The target was the DnaA protein helix-turn-helix from Hyphomicrobiales.

Target sequence: MNRLNEDELYELSFRVCIAVVKESFNHIPVERIISPNHGEFDAYLARQIVLHLLVHEFGLVRTRIGKLIEVRRTALNASIRTIDNRLDDEDFAAQYRLWASRAKDLYLDKLAEAA

Starting nanobody, numbered sequentially along its chain: QVQLVESGGGSVQAGGSLRLSCAASGSISSFKAVAWFRQAPGKGREGVAVILNGPVLSDAVKGRFTISQDNAKNTLYLQMNSLKPEDTAMYYCAATAILISESTRFNPENYYYWGQGTQVTVSS

A model of the two together, with the target as the first chain:
């Protein structure tokens, strides 16, 4: 039985997505992925990937994501478009599928622990 | 880039008091939650106190500890009274920039900014 409420599920989704993406950006501290500084292109890319996973793989509502993590709706939408465009590249798409699969597996493991 | 630095740890006898400080290099008021965690040898990090829409203490320290913050000084405090040997641990200041729920306020996985810790040792 799932004992987590909707807010807790959003928090869990965020935690697993950032953990999985961080493995590909292991030199960047998590706080820089959450709040990239100007010119930190790798941190910004990592953030865009996390946001895309939350919306498209986890089905989270964009306004709720904006409350969870500080991001304006227009920036969130632009991030989604940027990753959609990158998915035309076969190597990026293959890597993205690995992130998505691993994030979903980790999410289910963590959810089972909370039951 | 925010840095957290704890101070005020030390050795004290049971029944004594200590006051821990956590200095933040950035605006502490910009975090969604700020907290104290502790870790005894061989154990996981456990929540002690958090400021999330007001101060909240763990059951283990209610009535003995007080958490507060001074936004002008960018400092988080933990006043520890009536200390017991089981309070012996490394104490960590932690913060998060994401909105967290009341039920997960003591989950260390929701905190992404951590200090290096200050040791508290309580002898009987």
């Amino acid at each position: 039985m799932n004992r987590l409420n909707e807010d807790e599920l959003y928090e869990l989704s965020f935690r697993v997505c950032i953990a999985v993406v961080k493995e590909s950006f292991n030199h960047i501290p998590v706080e820089r992925i959450i709040s990239p500084n100007h010119g930190e292109f790798d941190a910004y890319l990592a953030r865009q990937i996390v946001l895309h996973l939350l919306v498209h793989e986890f089905g989270l509502v964009r306004t709720r994501i904006g409350k969870l993590i500080e991001v304006r709706r227009t920036a969130l939408n632009a991030s989604i478009r940027t990753i959609d465009n990158r998915l035309d590249d076969e190597d990026f798409a293959a890597q993205y599928r690995l992130w998505a699969s691993r994030a979903k597996d980790l999410y289910l493991d963590k959810l089972a622990e909370a039951a | 880039q925010v840095q957290l630095v704890e101070s005020g740890g030390g050795s004290v006898q049971a029944g004594g008091s200590l006051r821990l400080s956590c200095a933040a290099s950035g605006s502490i008021s910009s975090f969604k939650a700020v907290a104290w965690f502790r870790q005894a040898p061989g154990k996981g990090r456990e929540g002690v106190a958090v400021i999330l829409n007001g101060p909240v203490l763990s059951d283990a320290v209610k009535g003995r500890f007080t958490i507060s913050q001074d936004n002008a000084k960018n400092t988080l405090y933990l006043q520890m009274n009536s200390l017991k040997p089981e309070d012996t641990a490394m104490y960590y200041c932690a913060a998060t920039a994401i909105l967290i729920s009341e039920s997960t306020r003591f989950n260390p996985e929701n905190y992404y900014y951590w200090g290096q810790g200050t040791q508290v040792t309580v002898s009987s």

Nothing was measured at the bench; all structures and effects on binding were computed predictions.

## Trial 1: N110D

Binder N110, in the CDR3 loop, hydrogen-bonded to target E11 and R15. Checked in silico, N110D looked like a downgrade from the starting design, which remained the reference, the best design so far. The variant could not be placed reliably on the target. Aspartate lacks the amide's hydrogen-bond donor and probably set a negative charge against E11.

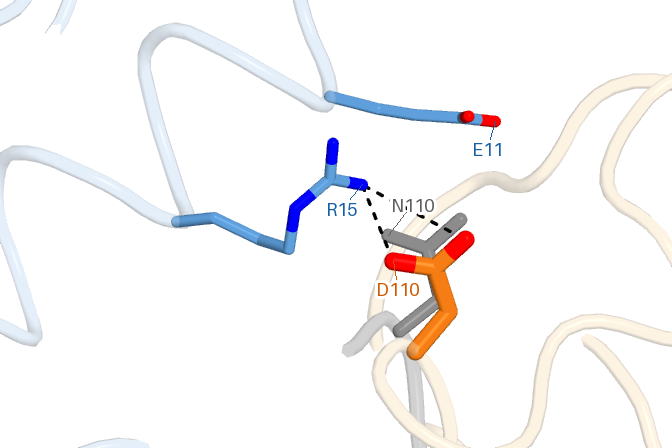
N110D is shown with target E11 and R15, the old side chain in gray, the new one in orange and the target residues in blue. Dashes in these pictures mark polar contacts in a single prediction; only those that persist from model to model count as bonds in the text.

## Trial 2: I100K and Y112M

In CDR3, I100 only grazed target E11, while Y112 lay against target F14, V30 and I34. The complex bearing both swaps was predicted to be looser than the reference, and its geometry was uncertain. Losing an aromatic ring from a hydrophobic patch may have hurt, but the lysine could equally have been responsible.

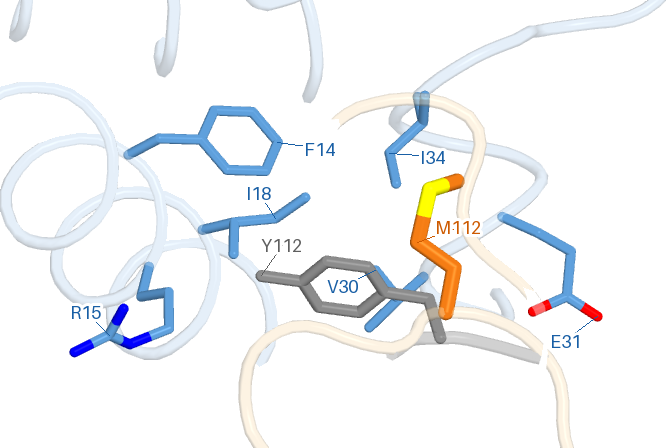
Y112M is overlaid on the reference pose beside target F14, V30 and I34.

## Trial 3: N110Q

This swap lengthened the binder amide that bonded to target E11 and R15. N110Q weakened predicted binding, leaving no dependable picture of the contacts. With aspartate also unfavorable, the position seemed to need both asparagine's chemistry and its reach.

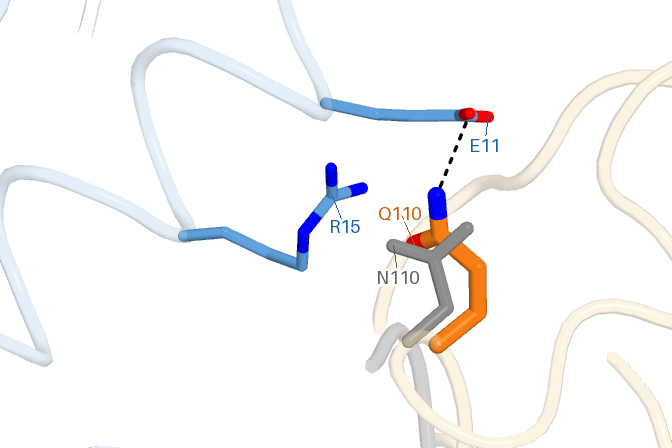
N110Q is shown with target E11 and R15.

## Trial 4: I98V and Y112D

Binder I98, in CDR3, rested on target F14 and L68, and binder Y112 covered target F14, V30 and I34. When it came to I98V with Y112D, modelled binding got worse, and no clear arrangement emerged. Both swaps removed nonpolar surface and one added a charge, probably a poor match for this hydrophobic region, though their effects were not separated.

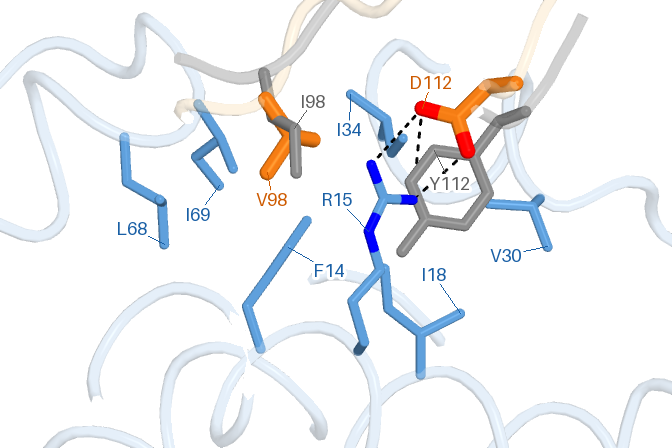
I98V and Y112D are shown among target F14, V30, I34 and L68.

## Trial 5: I100K

Lysine alone now replaced binder I100, which brushed target E11. Compared with the reference, the variant's predicted binding was judged worse, and its placement was unreliable. The nearby glutamate did not make a positive charge useful, and the slight original contact did not explain the loss. Because I100K hurt by itself, trial 2 gave no separate verdict on Y112M.

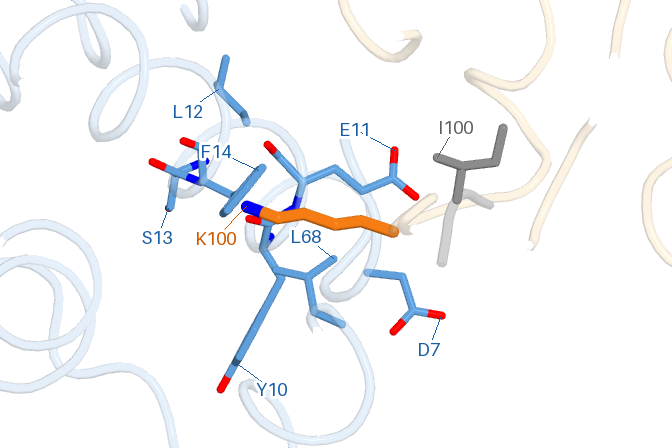
I100K is overlaid on the reference pose near target Y10, E11 and F14.

## Trial 6: S101A

Binder S101, in CDR3, hydrogen-bonded to target E11 through both backbone and side chain. Checked computationally, S101A looked like an upgrade, and it became the reference. Alanine kept only the backbone bond. The hydroxyl was apparently dispensable, although the contacts did not show why removing it helped.

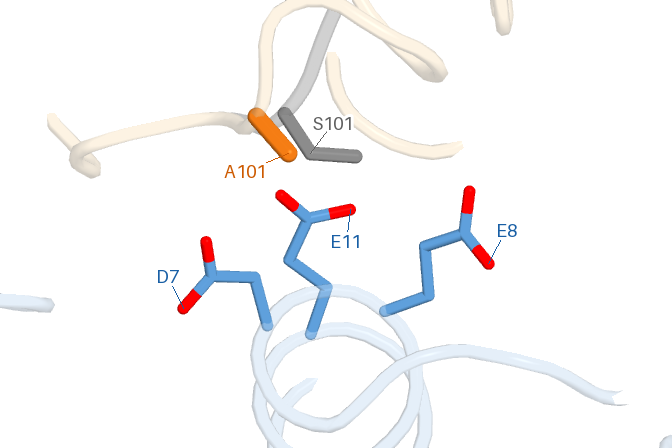
S101A is shown with target D7, E8 and E11.

## Trial 7: K32T and E109G

Binder K32, in CDR1, leaned on target E70, and binder E109, in CDR3, on target R15, each forming a salt bridge. The complex with both swaps was expected to be far looser than the reference, and it had no well-defined structure. Losing both charge pairs was a plausible cause, and glycine may also have made the loop too flexible.

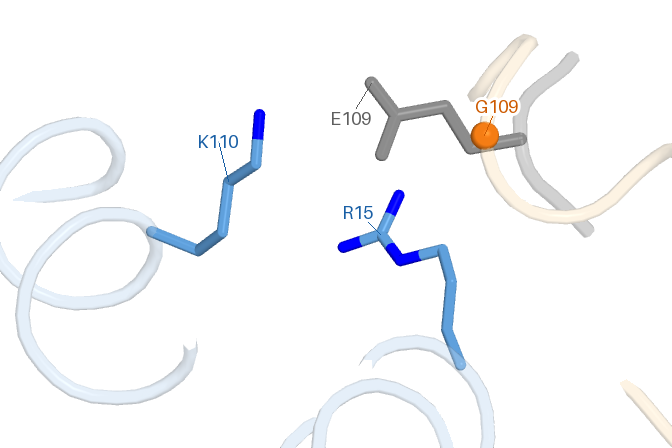
Binder swap E109G is shown with target R15 and K110.

## Trial 8: A97T and I98L

In CDR3, A97 lightly touched target I34 and L68, while I98 sat against target F14, L68 and I69. Together, A97T and I98L strengthened predicted binding, and both were carried forward. T97 kept the light contacts and also grazed target S35, while L98 had the same partners as isoleucine. The pair may have fitted the surface better, but neither swap could be credited alone.

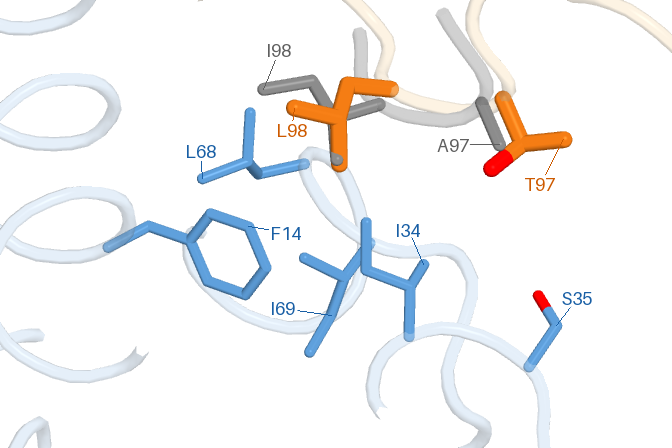
A97T and I98L are shown with target F14, I34, S35, L68 and I69.

## Trial 9: A101K and T104K

Binder A101 bonded to target E11 through its backbone, and T104, also in CDR3, rested on target E8 and hydrogen-bonded to E11. With lysine at both positions, computed binding got much worse, and the binder found no convincing placement. Despite the acidic surroundings, the long side chains probably crowded a place where the loop ran close to the target helix.

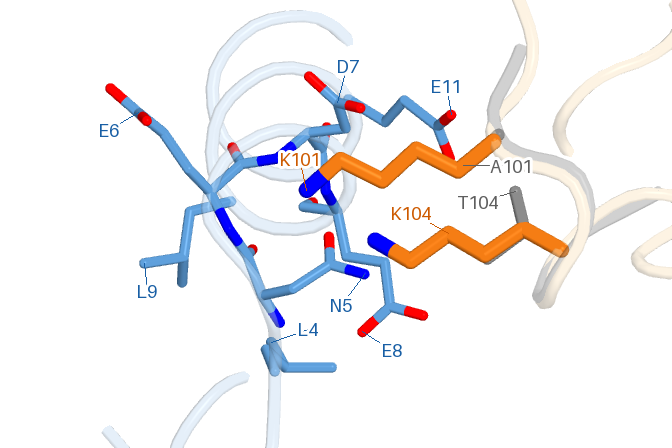
A101K and T104K are overlaid on the reference pose near target D7, E8 and E11.

## Trial 10: T104S

This swap removed a methyl group from binder T104, which lay on target E8 and bonded to target E11. The variant's predicted binding was judged better, making it the new reference. S104 kept the E11 bond but gave up the E8 packing, and binder S103 gained a hydrogen bond to target N5. The smaller residue may have let the loop settle while preserving a useful hydroxyl.

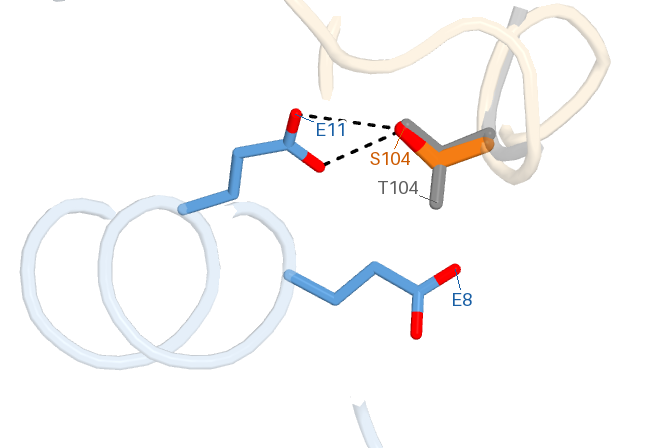
T104S is shown with target E8 and E11.

## Trial 11: A101S

Serine returned in place of binder A101, whose backbone bonded to target E11. In silico, A101S looked like a wash, so alanine stayed. Serine kept that bond, restored the side-chain bond to E11 and touched target D7. The added bond perhaps only repaid the cost of shedding water. Alanine's advantage in trial 6 did not recur, suggesting that it depended on the rest of the loop.

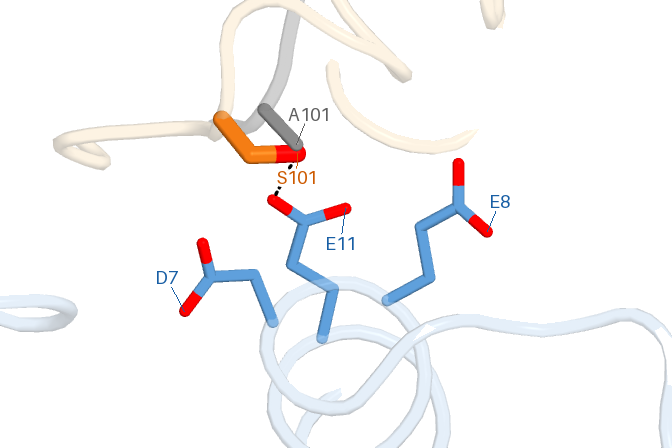
A101S is shown with target D7, E8 and E11.

## Trial 12: Y112F

This swap removed the hydroxyl from binder Y112, which now rested on target V30 and I34. The complex was predicted to be about as tight as the reference, and tyrosine was retained. F112 touched target F14 as well as V30 and I34, and binder N110 gained packing against target E11. The ring therefore seemed to matter more than its hydroxyl.

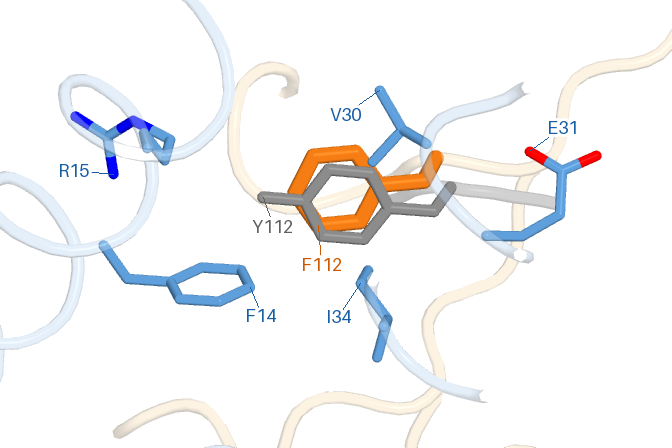
Y112F is shown beside target F14, V30, E31 and I34.

## Trial 13: A101N and E109A

Binder A101 made its backbone bond to target E11, and binder E109 lay against target R15 in a salt bridge. Together, A101N and E109A greatly weakened modelled binding, and no trustworthy contacts could be read. As in trial 7, a large loss accompanied removal of E109, pointing to that salt bridge. However, E109 was never swapped alone, and asparagine may have crowded position 101.

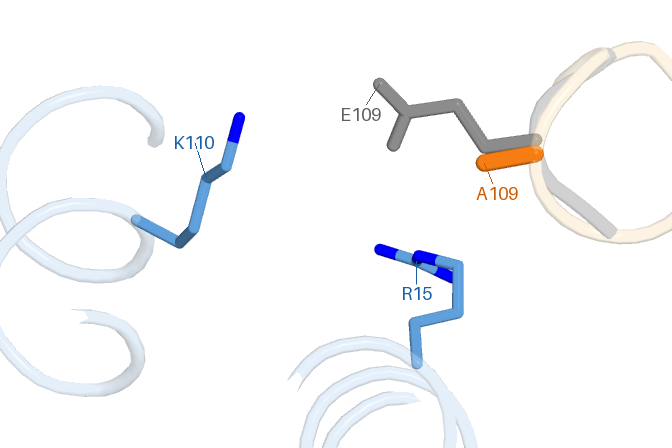
Binder swap E109A is overlaid on the reference pose with target R15 and K110.

## Trial 14: L99A

Binder L99, in CDR3, shared a backbone-to-backbone hydrogen bond with target L68. With L99A, predicted binding got better, and the swap joined the reference. Alanine preserved the bond and also nestled against L68. A smaller side chain probably allowed a closer approach where the main chain made the key interaction.

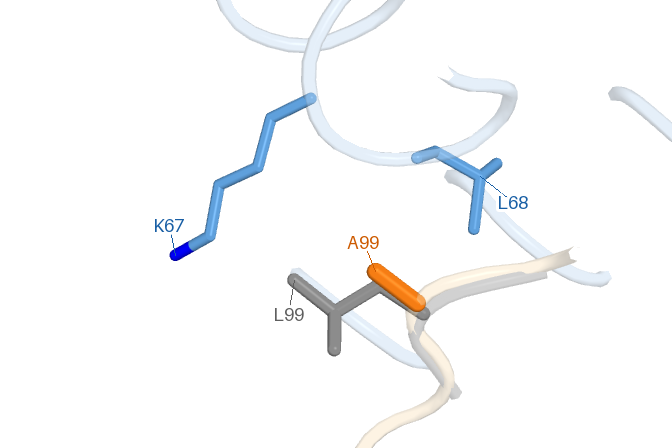
L99A is shown with target K67 and L68.

## Trial 15: L98I

This swap restored isoleucine at binder L98, which contacted target F14, L68 and I69. The variant's computed binding was judged about equivalent, and leucine stayed. I98 kept F14 and L68 but not I69. Binder Q1 also lost a hydrogen bond to target R32, and binder I100 its packing on target E11. Either isomer seemed adequate, so leucine alone was a doubtful explanation for the gain in trial 8.

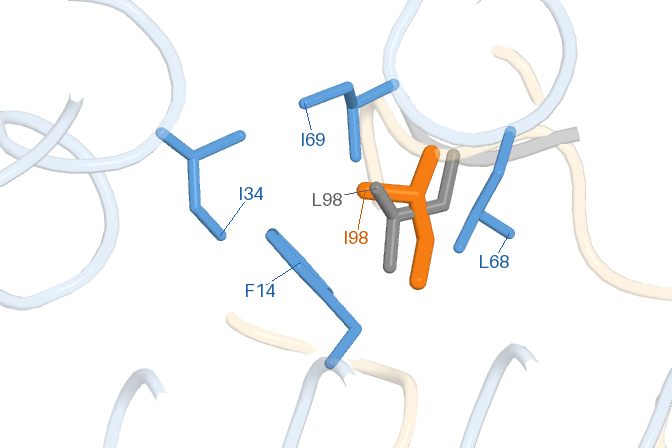
L98I is shown with target F14, I34, L68 and I69.

## Trial 16: S104R

Arginine replaced binder S104, a hydrogen-bond partner of target E11. Checked in silico, S104R looked like a severe downgrade, with no settled binding geometry. Serine had outperformed threonine here, and the pair containing lysine had fared badly, so limited room probably outweighed any attraction to the acidic helix.

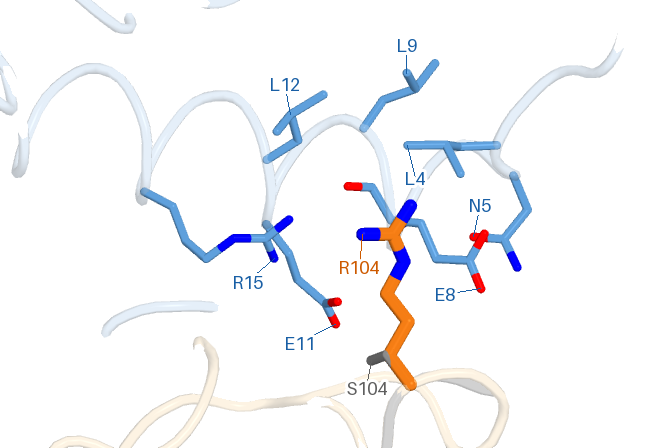
S104R is overlaid on the reference pose near target E8, E11, L12 and R15.

## Trial 17: K32H

Binder K32 formed a salt bridge with target E70. The complex bearing K32H was expected to hold about as well as the reference, which kept lysine. Histidine made no consistent target contact, so this bridge appeared dispensable. That shifted suspicion for trial 7 toward E109G, without clearing K32T.

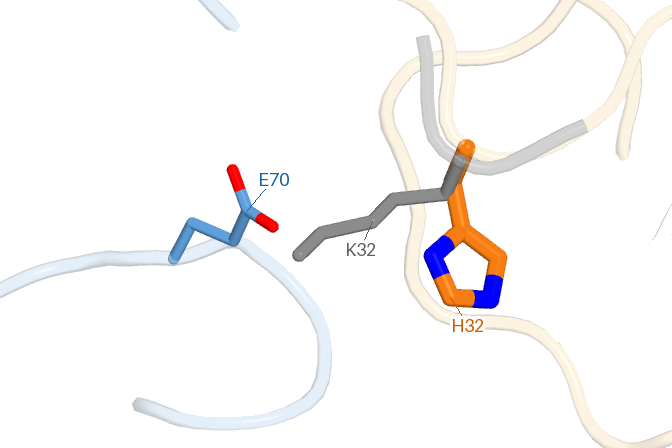
K32H is shown with target E70.

## Trial 18: S103T

Binder S103, in CDR3, hydrogen-bonded to target N5 and E8. S103T left predicted binding essentially unchanged and was not adopted. Threonine made the same bonds, suggesting that either hydroxyl served and that the extra methyl had room.

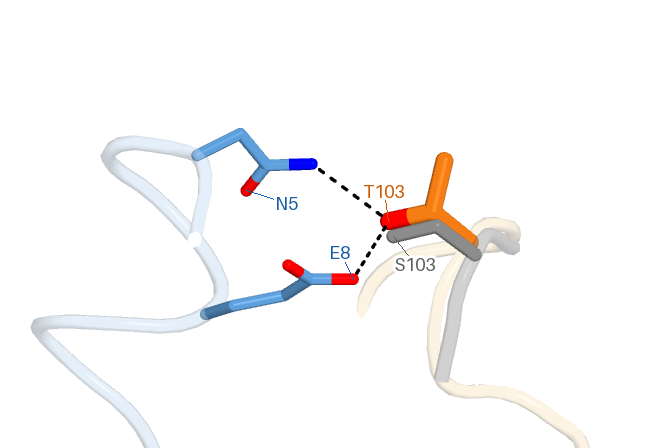
S103T is shown with target N5 and E8.

## The resulting design

The best design was the reference established in trial 14, carrying A97T, I98L, L99A, S101A and T104S. It was predicted to bind far better than the starting nanobody, with a confidently modelled interface.

Final sequence: QVQLVESGGGSVQAGGSLRLSCAASGSISSFKAVAWFRQAPGKGREGVAVILNGPVLSDAVKGRFTISQDNAKNTLYLQMNSLKPEDTAMYYCAATTLAIAESSRFNPENYYYWGQGTQVTVSS

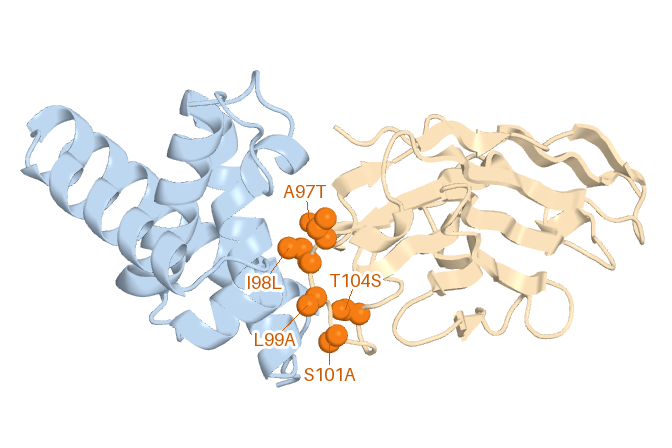
The whole final complex is shown with the target in pale blue, the binder in pale orange and the side chains that differ from the start as orange spheres.

## What the predictions favored

CDR3 carried most of the interface. Against the target's hydrophobic surface, the predictions favored leucine or isoleucine at binder position 98, facing target F14 and L68, and tyrosine or phenylalanine at 112, facing target V30 and I34. Alanine suited binder position 99, whose backbone paired with target L68. Threonine at 97 was supported only as part of a pair.

Along the target helix bearing D7, E8, E11 and R15, they favored compact binder residues: alanine or serine at 101, serine or threonine at 103, serine at 104 and asparagine at 110. Binder E109 looked worth keeping opposite target R15, although that evidence came from paired swaps. The salt bridge from binder K32 seemed optional.

The swaps to avoid, by these predictions, were I100K, S104R, N110D and N110Q. Larger residues at 101 and nonaromatic ones at 112 were also suspect, though tried only in combinations. Above all, the acidic helix did not reward long, positively charged side chains; the predictions favored short ones that preserved the hydrogen bonds to target E11.